# Interface mutations in a minibinder against an XRE family transcriptional regulator

## The target surface

The binder covered a surface of strands and loops, bordered by helices, on an XRE family transcriptional regulator from Streptomycetaceae. The target sequence may represent a single domain of that protein.

Target sequence: MAPGPSGSDTRTADLIAASRTAESMYVQWQQLHQDGMRRVHESTVPLYERTAHFRVYASTVLPGMVQTAGYATGLLRSITDFQGTPDDVAEAVRARLARSRVVHEGSHRFALLIEEAVLHHRVCDGPELAGQLRYLYEVMSRPNVSLGIIPLGARRRTVWPLEAFYAFDDVQVAVETLTAEVNITAPGEVRTYLRAFAELSRIAVHGAPARDLIDRAMRSALSG

Starting binder, 63 residues: MAKLSREQQAKLRSDLEEEVKKSGDDGLTSDEYFELVDRLIPESFGATTEEEFAAVDRELLSD

Structure prediction before any mutation:
């Protein structure tokens, strides 16, 4: 909404508001990780603890809250090396695993949608990837976890393959781009991500077919 | 889920698996799955009143 009528330059106020909105929604990784990745993980613990229903669409890497130490280490090593930020990978992995306790403790629900290709991305070596996939197989049997896999051949009539995103209840969506973390809290935009998640859930397989896809990926990880 | 014992969680999972088999197909979407979870908690643990249902739902979903 534009500033009140006493504003002598509405264009200037609009530009200032837009700048502050962009700044609050978009934080470059160089700034965010200037003191390493551990602090960033720890800073999100209150959000995780207060979230009742997580929705995660994973199109690039596995959802962080279900990563094993080996998988997370490989991924965070690549990120740290690429960004050239302070190396606290071991501490960051421990923080990520500690934050992930919400999967096993408390009254949180997790709806996880994973593109089949992600199961095959070798962000760690084959044995570590197989261990990661075994953990995913185990985690999907928990009553508070719904895990869907979108098959490679899934027909996409309503929503195309999107950026990965984390939706925290209906109040916030986090998106990680190559250069920045984007936090979305505008209610209409959050609702749009939730609608997309629902449509993507309709083209995923769950239960036994999802387990079969994970099984095949696990065998493939061990063969290569 | 925090308020359910390990034995209760195992019973809930067993009841969920049985209901998913009745649905057939490739399983339930995430929304359908959690709607089923919400329905099964009163049936699995004997909640019989609106107050008991609200208490069970709140304990399972809160904290």
């Amino acid at each position: 909404m534009a500033p009140g009528p006493s504003g002598s330059d509405t264009r200037t106020a609009d530009l200032i508001a837009a700048s502050r909105t962009a700044e609050s929604m978009y934080v470059q990784w160089q700034q965010l990780h200037q003191d390493g990745m551990r602090r960033v993980h720890e800073s999100t613990v209150p959000l995780y603890e207060r979230t009742a229903h997580f929705r995660v669409y994973a199109s690039t890497v596995l959802p962080g809250m279900v990563q094993t130490a080996g998988y997370a280490t490989g991924l965070l090593r690549s990120i740290t090396d690429f960004q050239g930020t302070p190396d606290d990978v071991a501490e960051a992995v421990r923080a990520r695993l500690a934050r992930s306790r919400v999967v096993h403790e408390g009254s949180h629900r997790f709806a996880l949608l994973i593109e089949e290709a992600v199961l095959h991305h070798r962000v760690c070596d084959g044995p570590e990837l197989a261990g990661q996939l075994r953990y995913l197989y185990e985690v999907m049997s928990r009553p508070n976890v719904s895990l869907g896999i979108i098959p490679l051949g899934a027909r996409r009539r309503t929503v195309w393959p999107l950026e990965a995103f984390y939706a925290f209840d209906d109040v916030q969506v986090a998106v990680e781009t190559l250069t920045a973390e984007v936090n979305i809290t505008a209610p209409g935009e959050v609702r749009t991500y939730l609608r997309a998640f629902a449509e993507l859930s309709r083209i995923a397989v769950h239960g036994a077919p999802a387990r079969d896809l994970i099984d095949r990926a696990m065998r493939s990880a061990l063969s290569g | 889920m925090a308020k359910l014992s390990r034995e209760q969680q195992a019973k809930l999972r067993s009841d969920l698996e049985e209901e998913v088999k009745k649905s057939g197909d490739d399983g339930l979407t995430s929304d359908e799955y959690f709607e089923l979870v919400d329905r099964l908690i009163p049936e699995s643990f004997g909640a019989t009143t609106e107050e008991e249902f609200a208490a069970v739902d709140r304990e399972l979903l809160s904290d």

All structures and effects on binding described here were computed, and none was measured at the bench.

In the starting model, binder helix 2 lay across the target's strands. Its F34 nestled among target H53, R109 to A111 and N144 to S146, its Y33 hydrogen-bonded to the backbone of target P143, and its D38 formed a salt bridge with target R109. From binder helix 1, L12 and L16 rested on target P143. Each round mutated the working design, the best binder found up to that point.

## Contacts along the helices and loops

In round 1, the S30D/L61F/S62T variant was predicted to bind more strongly than the starting binder. Binder S30 had hydrogen-bonded to target S201, whereas D30 formed a salt bridge with target R55, hydrogen-bonded to H53 and lay against A111 and F197. In binder helix 3, L61 had lacked a steady partner, but the larger F61 met target H104, E105 and N144. Binder T62 newly grazed target H104 and R142.

The pose shifted, pairing binder E17 with target R211 and binder D26 with target R157, while backbone hydrogen bonds to target H206 were lost. No mutation could be credited alone, and all three entered the working design.

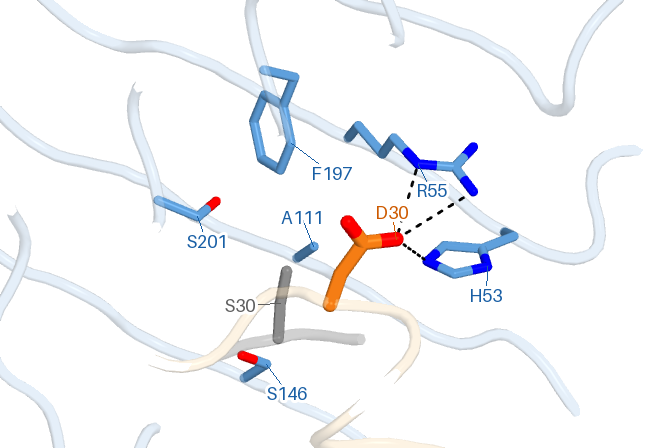
Binder S30D with target H53, R55, A111 and S201, showing the old side chain in gray, the new one in orange and target residues in blue. Each close-up shows one of several predicted models, with close polar atoms joined by dashes; only those that persist from model to model count as bonds in the text.

With E17M present in round 2, the binder's hold on the target was expected to loosen. The helix 1 glutamate had paired with target R211, while the neutral methionine only brushed target G207. Loss of that charge pair probably contributed, as may the loss of the bridge between binder D26 and target R157. E17 was retained.

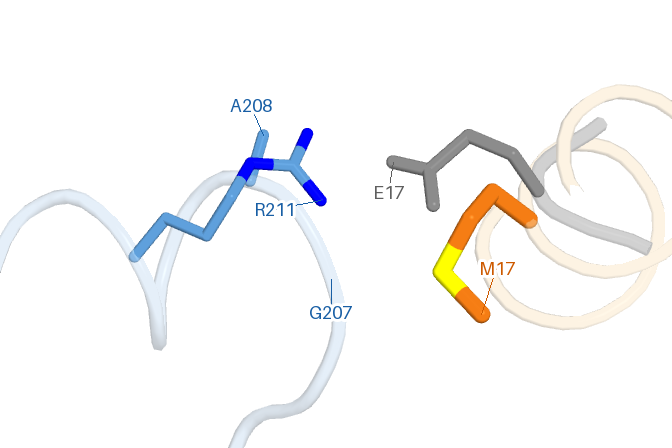
Binder E17M with target G207, A208 and R211.

When D26Y/A54N/R58Q was introduced in round 3, the modelled complex was weaker. Tyrosine at binder loop position 26 gave up the salt bridge with target R157 and found no replacement. In binder helix 3, N54 lost alanine's faint contact with target S107, and position 58 had no steady partner before or after. The binder shifted, bringing its K21 to target S141, R142 and V145 but separating its L12 and L16 from target P143 and its E17 from target R211. The mutations were discarded.

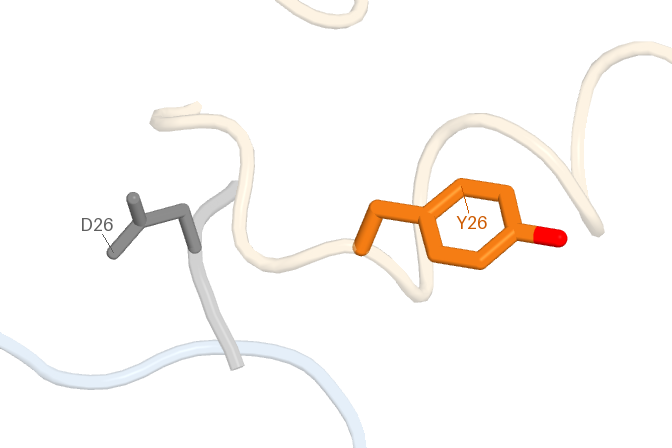
Binder D26Y, with the old binder laid onto the new pose and no target residue near enough to draw.

In round 4, the L12I/D38E/T62K form performed far worse against the target than the working design in the prediction. Previously, binder L12 had rested on target P143, binder D38 had paired with target R109, and binder T62 had grazed target H104 and R142. The variant could not be placed reliably, so no new contacts explained the result. Repulsion between the lysine and target R142 was one possibility. None of the mutations was kept.

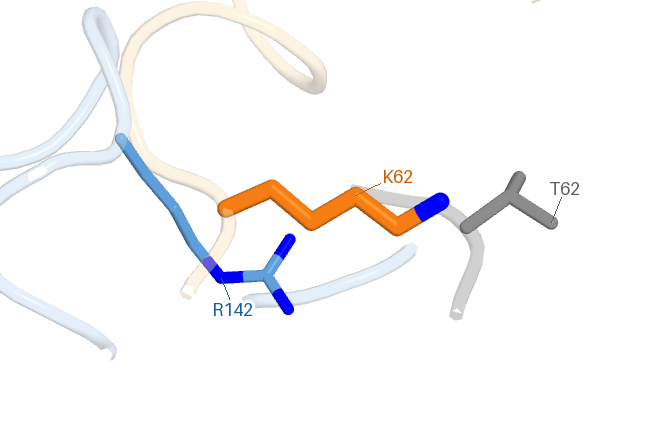
Binder T62K with target R142, the variant laid onto the earlier design's pose.

## Helix 2 and the target residues facing it

The E32I variant of round 5 was predicted to bind less strongly. Binder E32 had formed a salt bridge with target R202, which a nonpolar isoleucine cannot make. The variant's position on the target was uncertain, but the result suggested that the acid was useful, and E32 stayed.

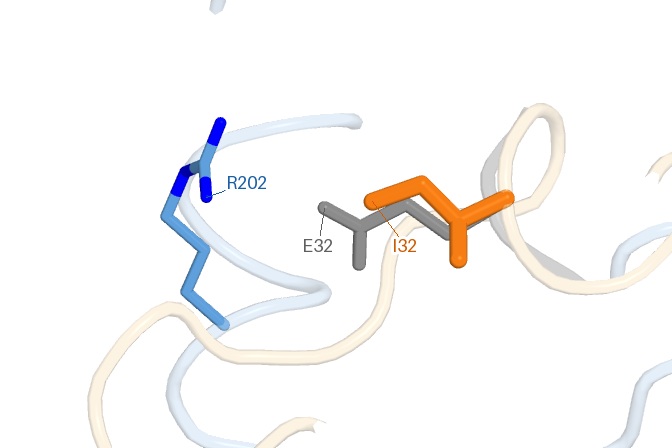
Binder E32I with target R202.

With D30K in round 6, the binder's hold was expected to loosen greatly. Binder D30 had bonded to target H53 and R55, and the lysine variant yielded no dependable pose. A longer, positive side chain would presumably lose these bonds and repel the arginine. The working design kept D30.

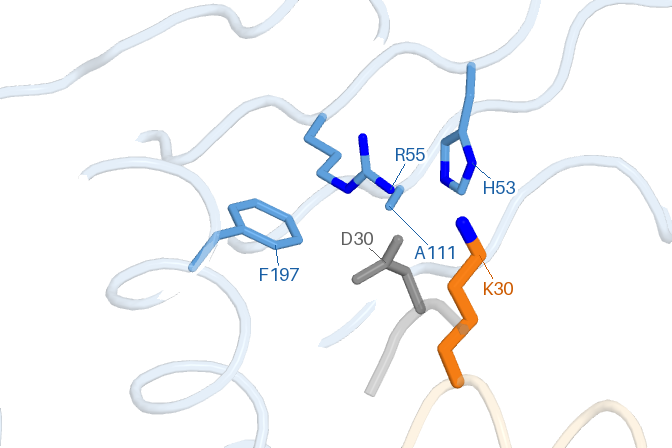
Binder D30K with target H53, R55, A111 and F197, the variant laid onto the earlier design's pose.

When F34L was introduced in round 7, the computed complex was much weaker. The ring of binder F34 had lain among target H53, R109, F110, N144 and S146. With leucine, the binding arrangement was unresolved. The smaller, nonplanar side chain may have covered this patch poorly, and it was not adopted.

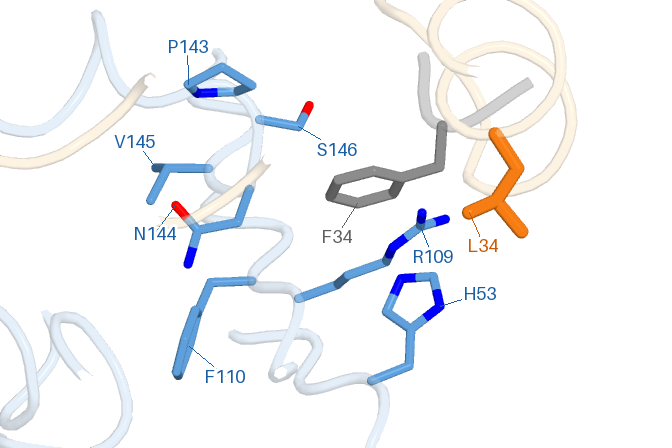
Binder F34L with target H53, R109, F110, N144 and S146, the variant laid onto the earlier design's pose.

## The region around target R109

In round 8, the D57E form was predicted to perform far better against the target than the working design. In binder helix 3, D57 had only skimmed target G106 and S107, whereas E57 formed a salt bridge with target R109. The charge was unchanged, so the extra methylene group probably supplied the reach needed. Binder R13 also settled against target P143, and binder L28 against target H206 with a backbone hydrogen bond. The bridge from binder D26 to target R157 was lost. E57 joined the working design.

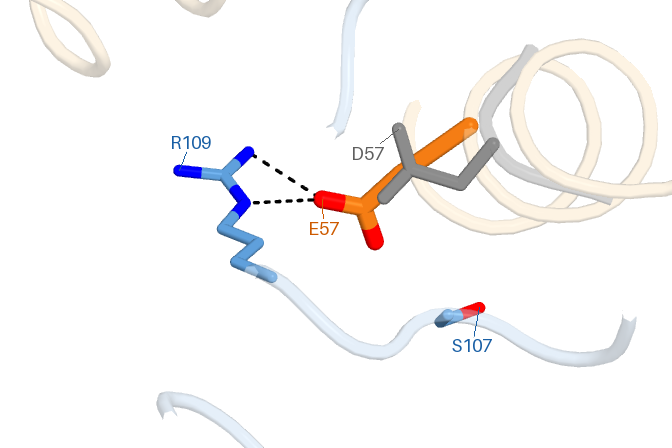
Binder D57E with target S107 and R109, the old binder laid onto the new pose.

The E17K/F34W/E57Y variant of round 9 was predicted to bind much less strongly. Binder K17 lost the salt bridge with target R211, and binder Y57 exchanged the bridge with target R109 for contact with N144. Binder W34 occupied the phenylalanine's patch and hydrogen-bonded to target H53, but helix 1 lost nonpolar contacts with target P143 and H206. Both the missing acids and the bulkier ring could have contributed, and the set was discarded.

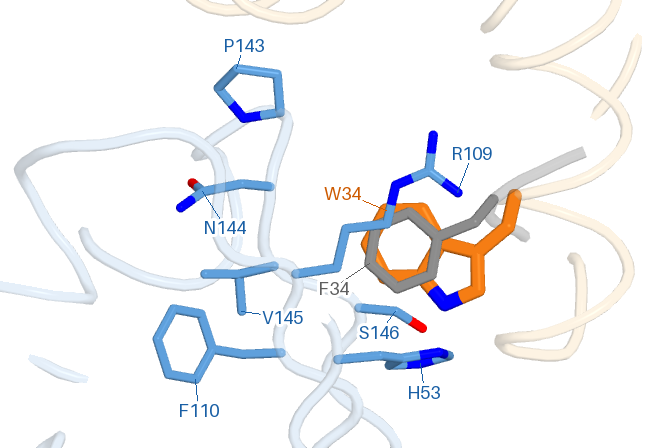
Binder F34W with target H53, R109, F110 and P143 to S146.

With L12I/F34L/R58A present in round 10, the modelled hold on the target loosened sharply. Binder I12 still touched target P143, while binder A58 lost the arginine's contact with target G106. Binder L34 kept most of the ring's neighbours but traded target N144 for A111, and the overall pose differed. The outcome resembled that of F34L alone, although the other mutations may have added to it. None was carried forward.

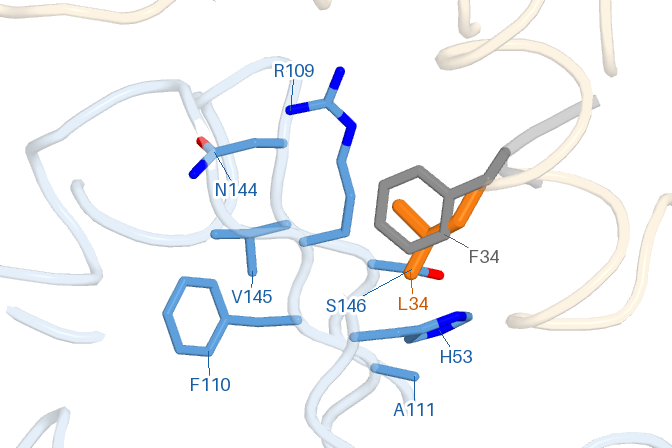
Binder F34L with target H53, R109, F110, A111, N144 and S146.

## The target's strands and adjoining loops

When K21Y/D30S/Y33R was introduced in round 11, the predicted complex was far weaker. Binder position 21 had no steady contact with either side chain. Binder S30 touched target A111 and made a backbone hydrogen bond to S146, but lacked aspartate's bonds to target H53 and R55. Binder R33 still hydrogen-bonded to the target backbone, yet lost the tyrosine's packing against target P143 and V145. Removing an acid and adding a base probably suited this arginine-rich surface poorly, though the effects were not separable. The working design was unchanged.

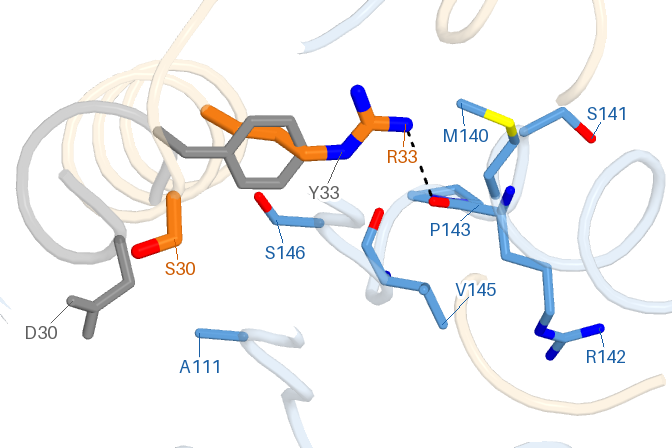
Binder Y33R and D30S with target A111, R142, P143, V145 and S146.

In round 12, the E17N/F61Y/D63R form was computed to perform worse than the working design. Binder N17 lost the bridge with target R211. Binder Y61 preserved the phenylalanine's contacts and added a hydrogen bond to target R109. At the binder's C-terminus, D63 had paired with target R142, and R63 instead put a positive charge beside it. The electrostatic losses plausibly outweighed any benefit of the hydroxyl, and the mutations were dropped.

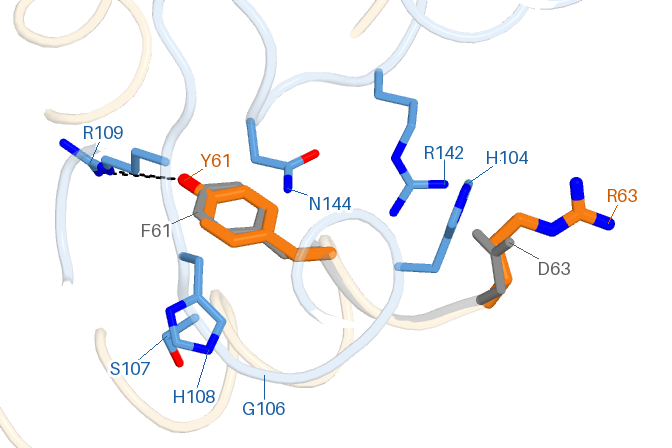
Binder F61Y and D63R with target H104, S107, R109, R142 and N144.

The K21D variant of round 13 was predicted to bind about as strongly as the working design. In binder helix 1, K21 had lacked a steady partner, while D21 hydrogen-bonded to the backbone of target A208. Binder Y33 gained a bond to the backbone of target R142, and binder D30 lost contact with target F197. The added hydrogen bonds brought no evident net gain, so K21 remained.

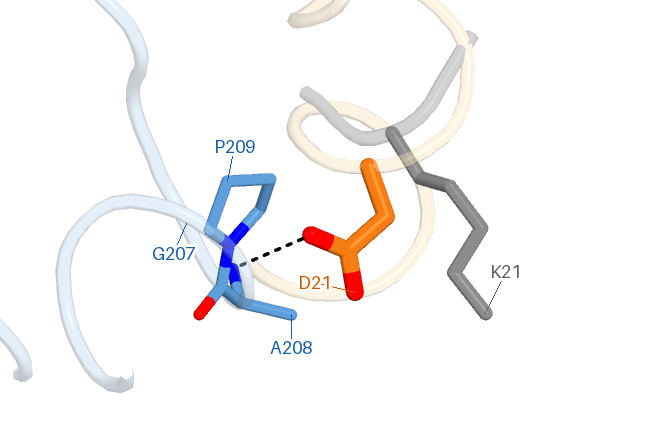
Binder K21D with target G207, A208 and P209.

## The centre of the interface and its flanks

With F34W alone in round 14, the binder's hold was expected to loosen greatly. Tryptophan kept much of the phenylalanine's packing and hydrogen-bonded to target H53. However, binder L12, E17 and V20 parted from target P143, R211 and H206, respectively. The larger ring may have been accommodated at the expense of helix 1. Together with F34L, this suggested a close fit to phenylalanine, which was retained.

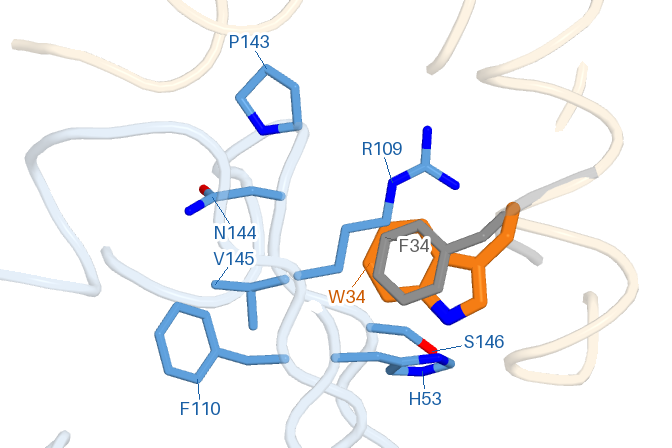
Binder F34W with target H53, R109, F110, N144, V145 and S146.

When D30S/E57R/T62S was introduced in round 15, the modelled complex was much weaker. Binder S30 made a backbone hydrogen bond to target S201 but lost the bonds to target H53 and R55. Binder R57 set a like charge beside target R109 where there had been a salt bridge. Binder S62 still bonded to the backbone of target G106 but no longer touched E105, and several helix 1 contacts also disappeared. The removal of the acids seemed the likeliest cause, although it was not isolated. The set was not kept.

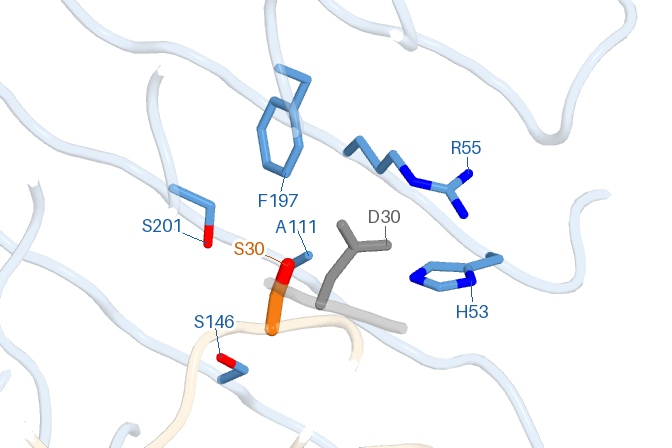
Binder D30S with target H53, R55, A111 and S201.

In round 16, the L28S form was predicted to perform far worse against the target than the working design. In the loop before binder helix 2, L28 had leaned on target H206 and hydrogen-bonded to it through the backbone. Serine scarcely reached that histidine, and binder L12, E17 and V20 lost their contacts with target P143, R211 and H206. Leucine's nonpolar bulk probably helped to position both the loop and helix 1, and L28 was retained.

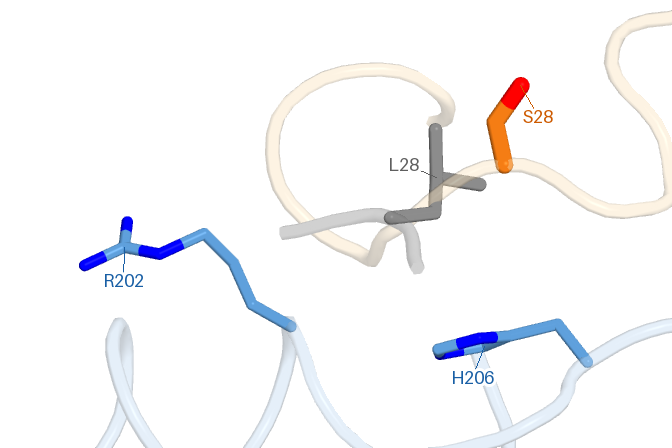
Binder L28S with target R202 and H206.

## The whole interface

The best design overall was that of round 8, carrying S30D/D57E/L61F/S62T. It was predicted to bind far better than the starting binder, and its interface was modelled with confidence.

Final binder: MAKLSREQQAKLRSDLEEEVKKSGDDGLTDDEYFELVDRLIPESFGATTEEEFAAVERELFTD

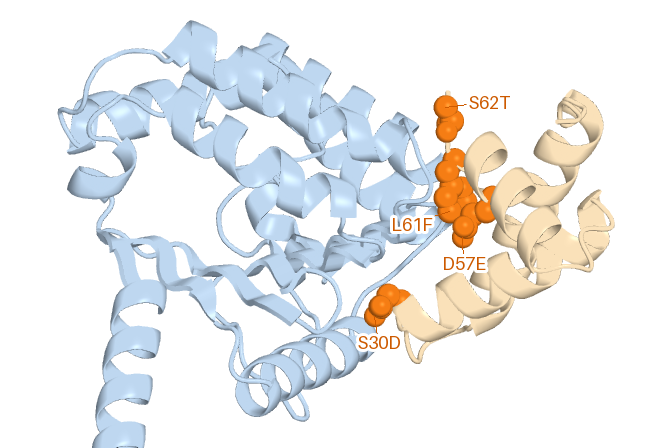
The whole final complex, with the target in pale blue, the binder in pale orange and side chains that differ from the start as orange spheres.

The predictions favored a binder that met the target's arginines with acids. Single mutations supported aspartate at binder position 30 for target R55, and glutamates at positions 17, 32 and 57 for target R211, R202 and R109, respectively. At position 57, length mattered even with the charge held constant. Binder D38 and D63 paired with target R109 and R142 but were mutated only in combinations.

Among these charges, the models favored phenylalanine at binder position 34, over the target's strands, and leucine at position 28, against target H206. Binder L12, L16, Y33 and F61 supplied nonpolar and aromatic contact around target P143, although their individual contributions were not isolated. The predictions argued against removing the paired acids, placing positive residues beside target R55, R109 or R142, shrinking binder L28 to serine, or exchanging binder F34 for either leucine or tryptophan.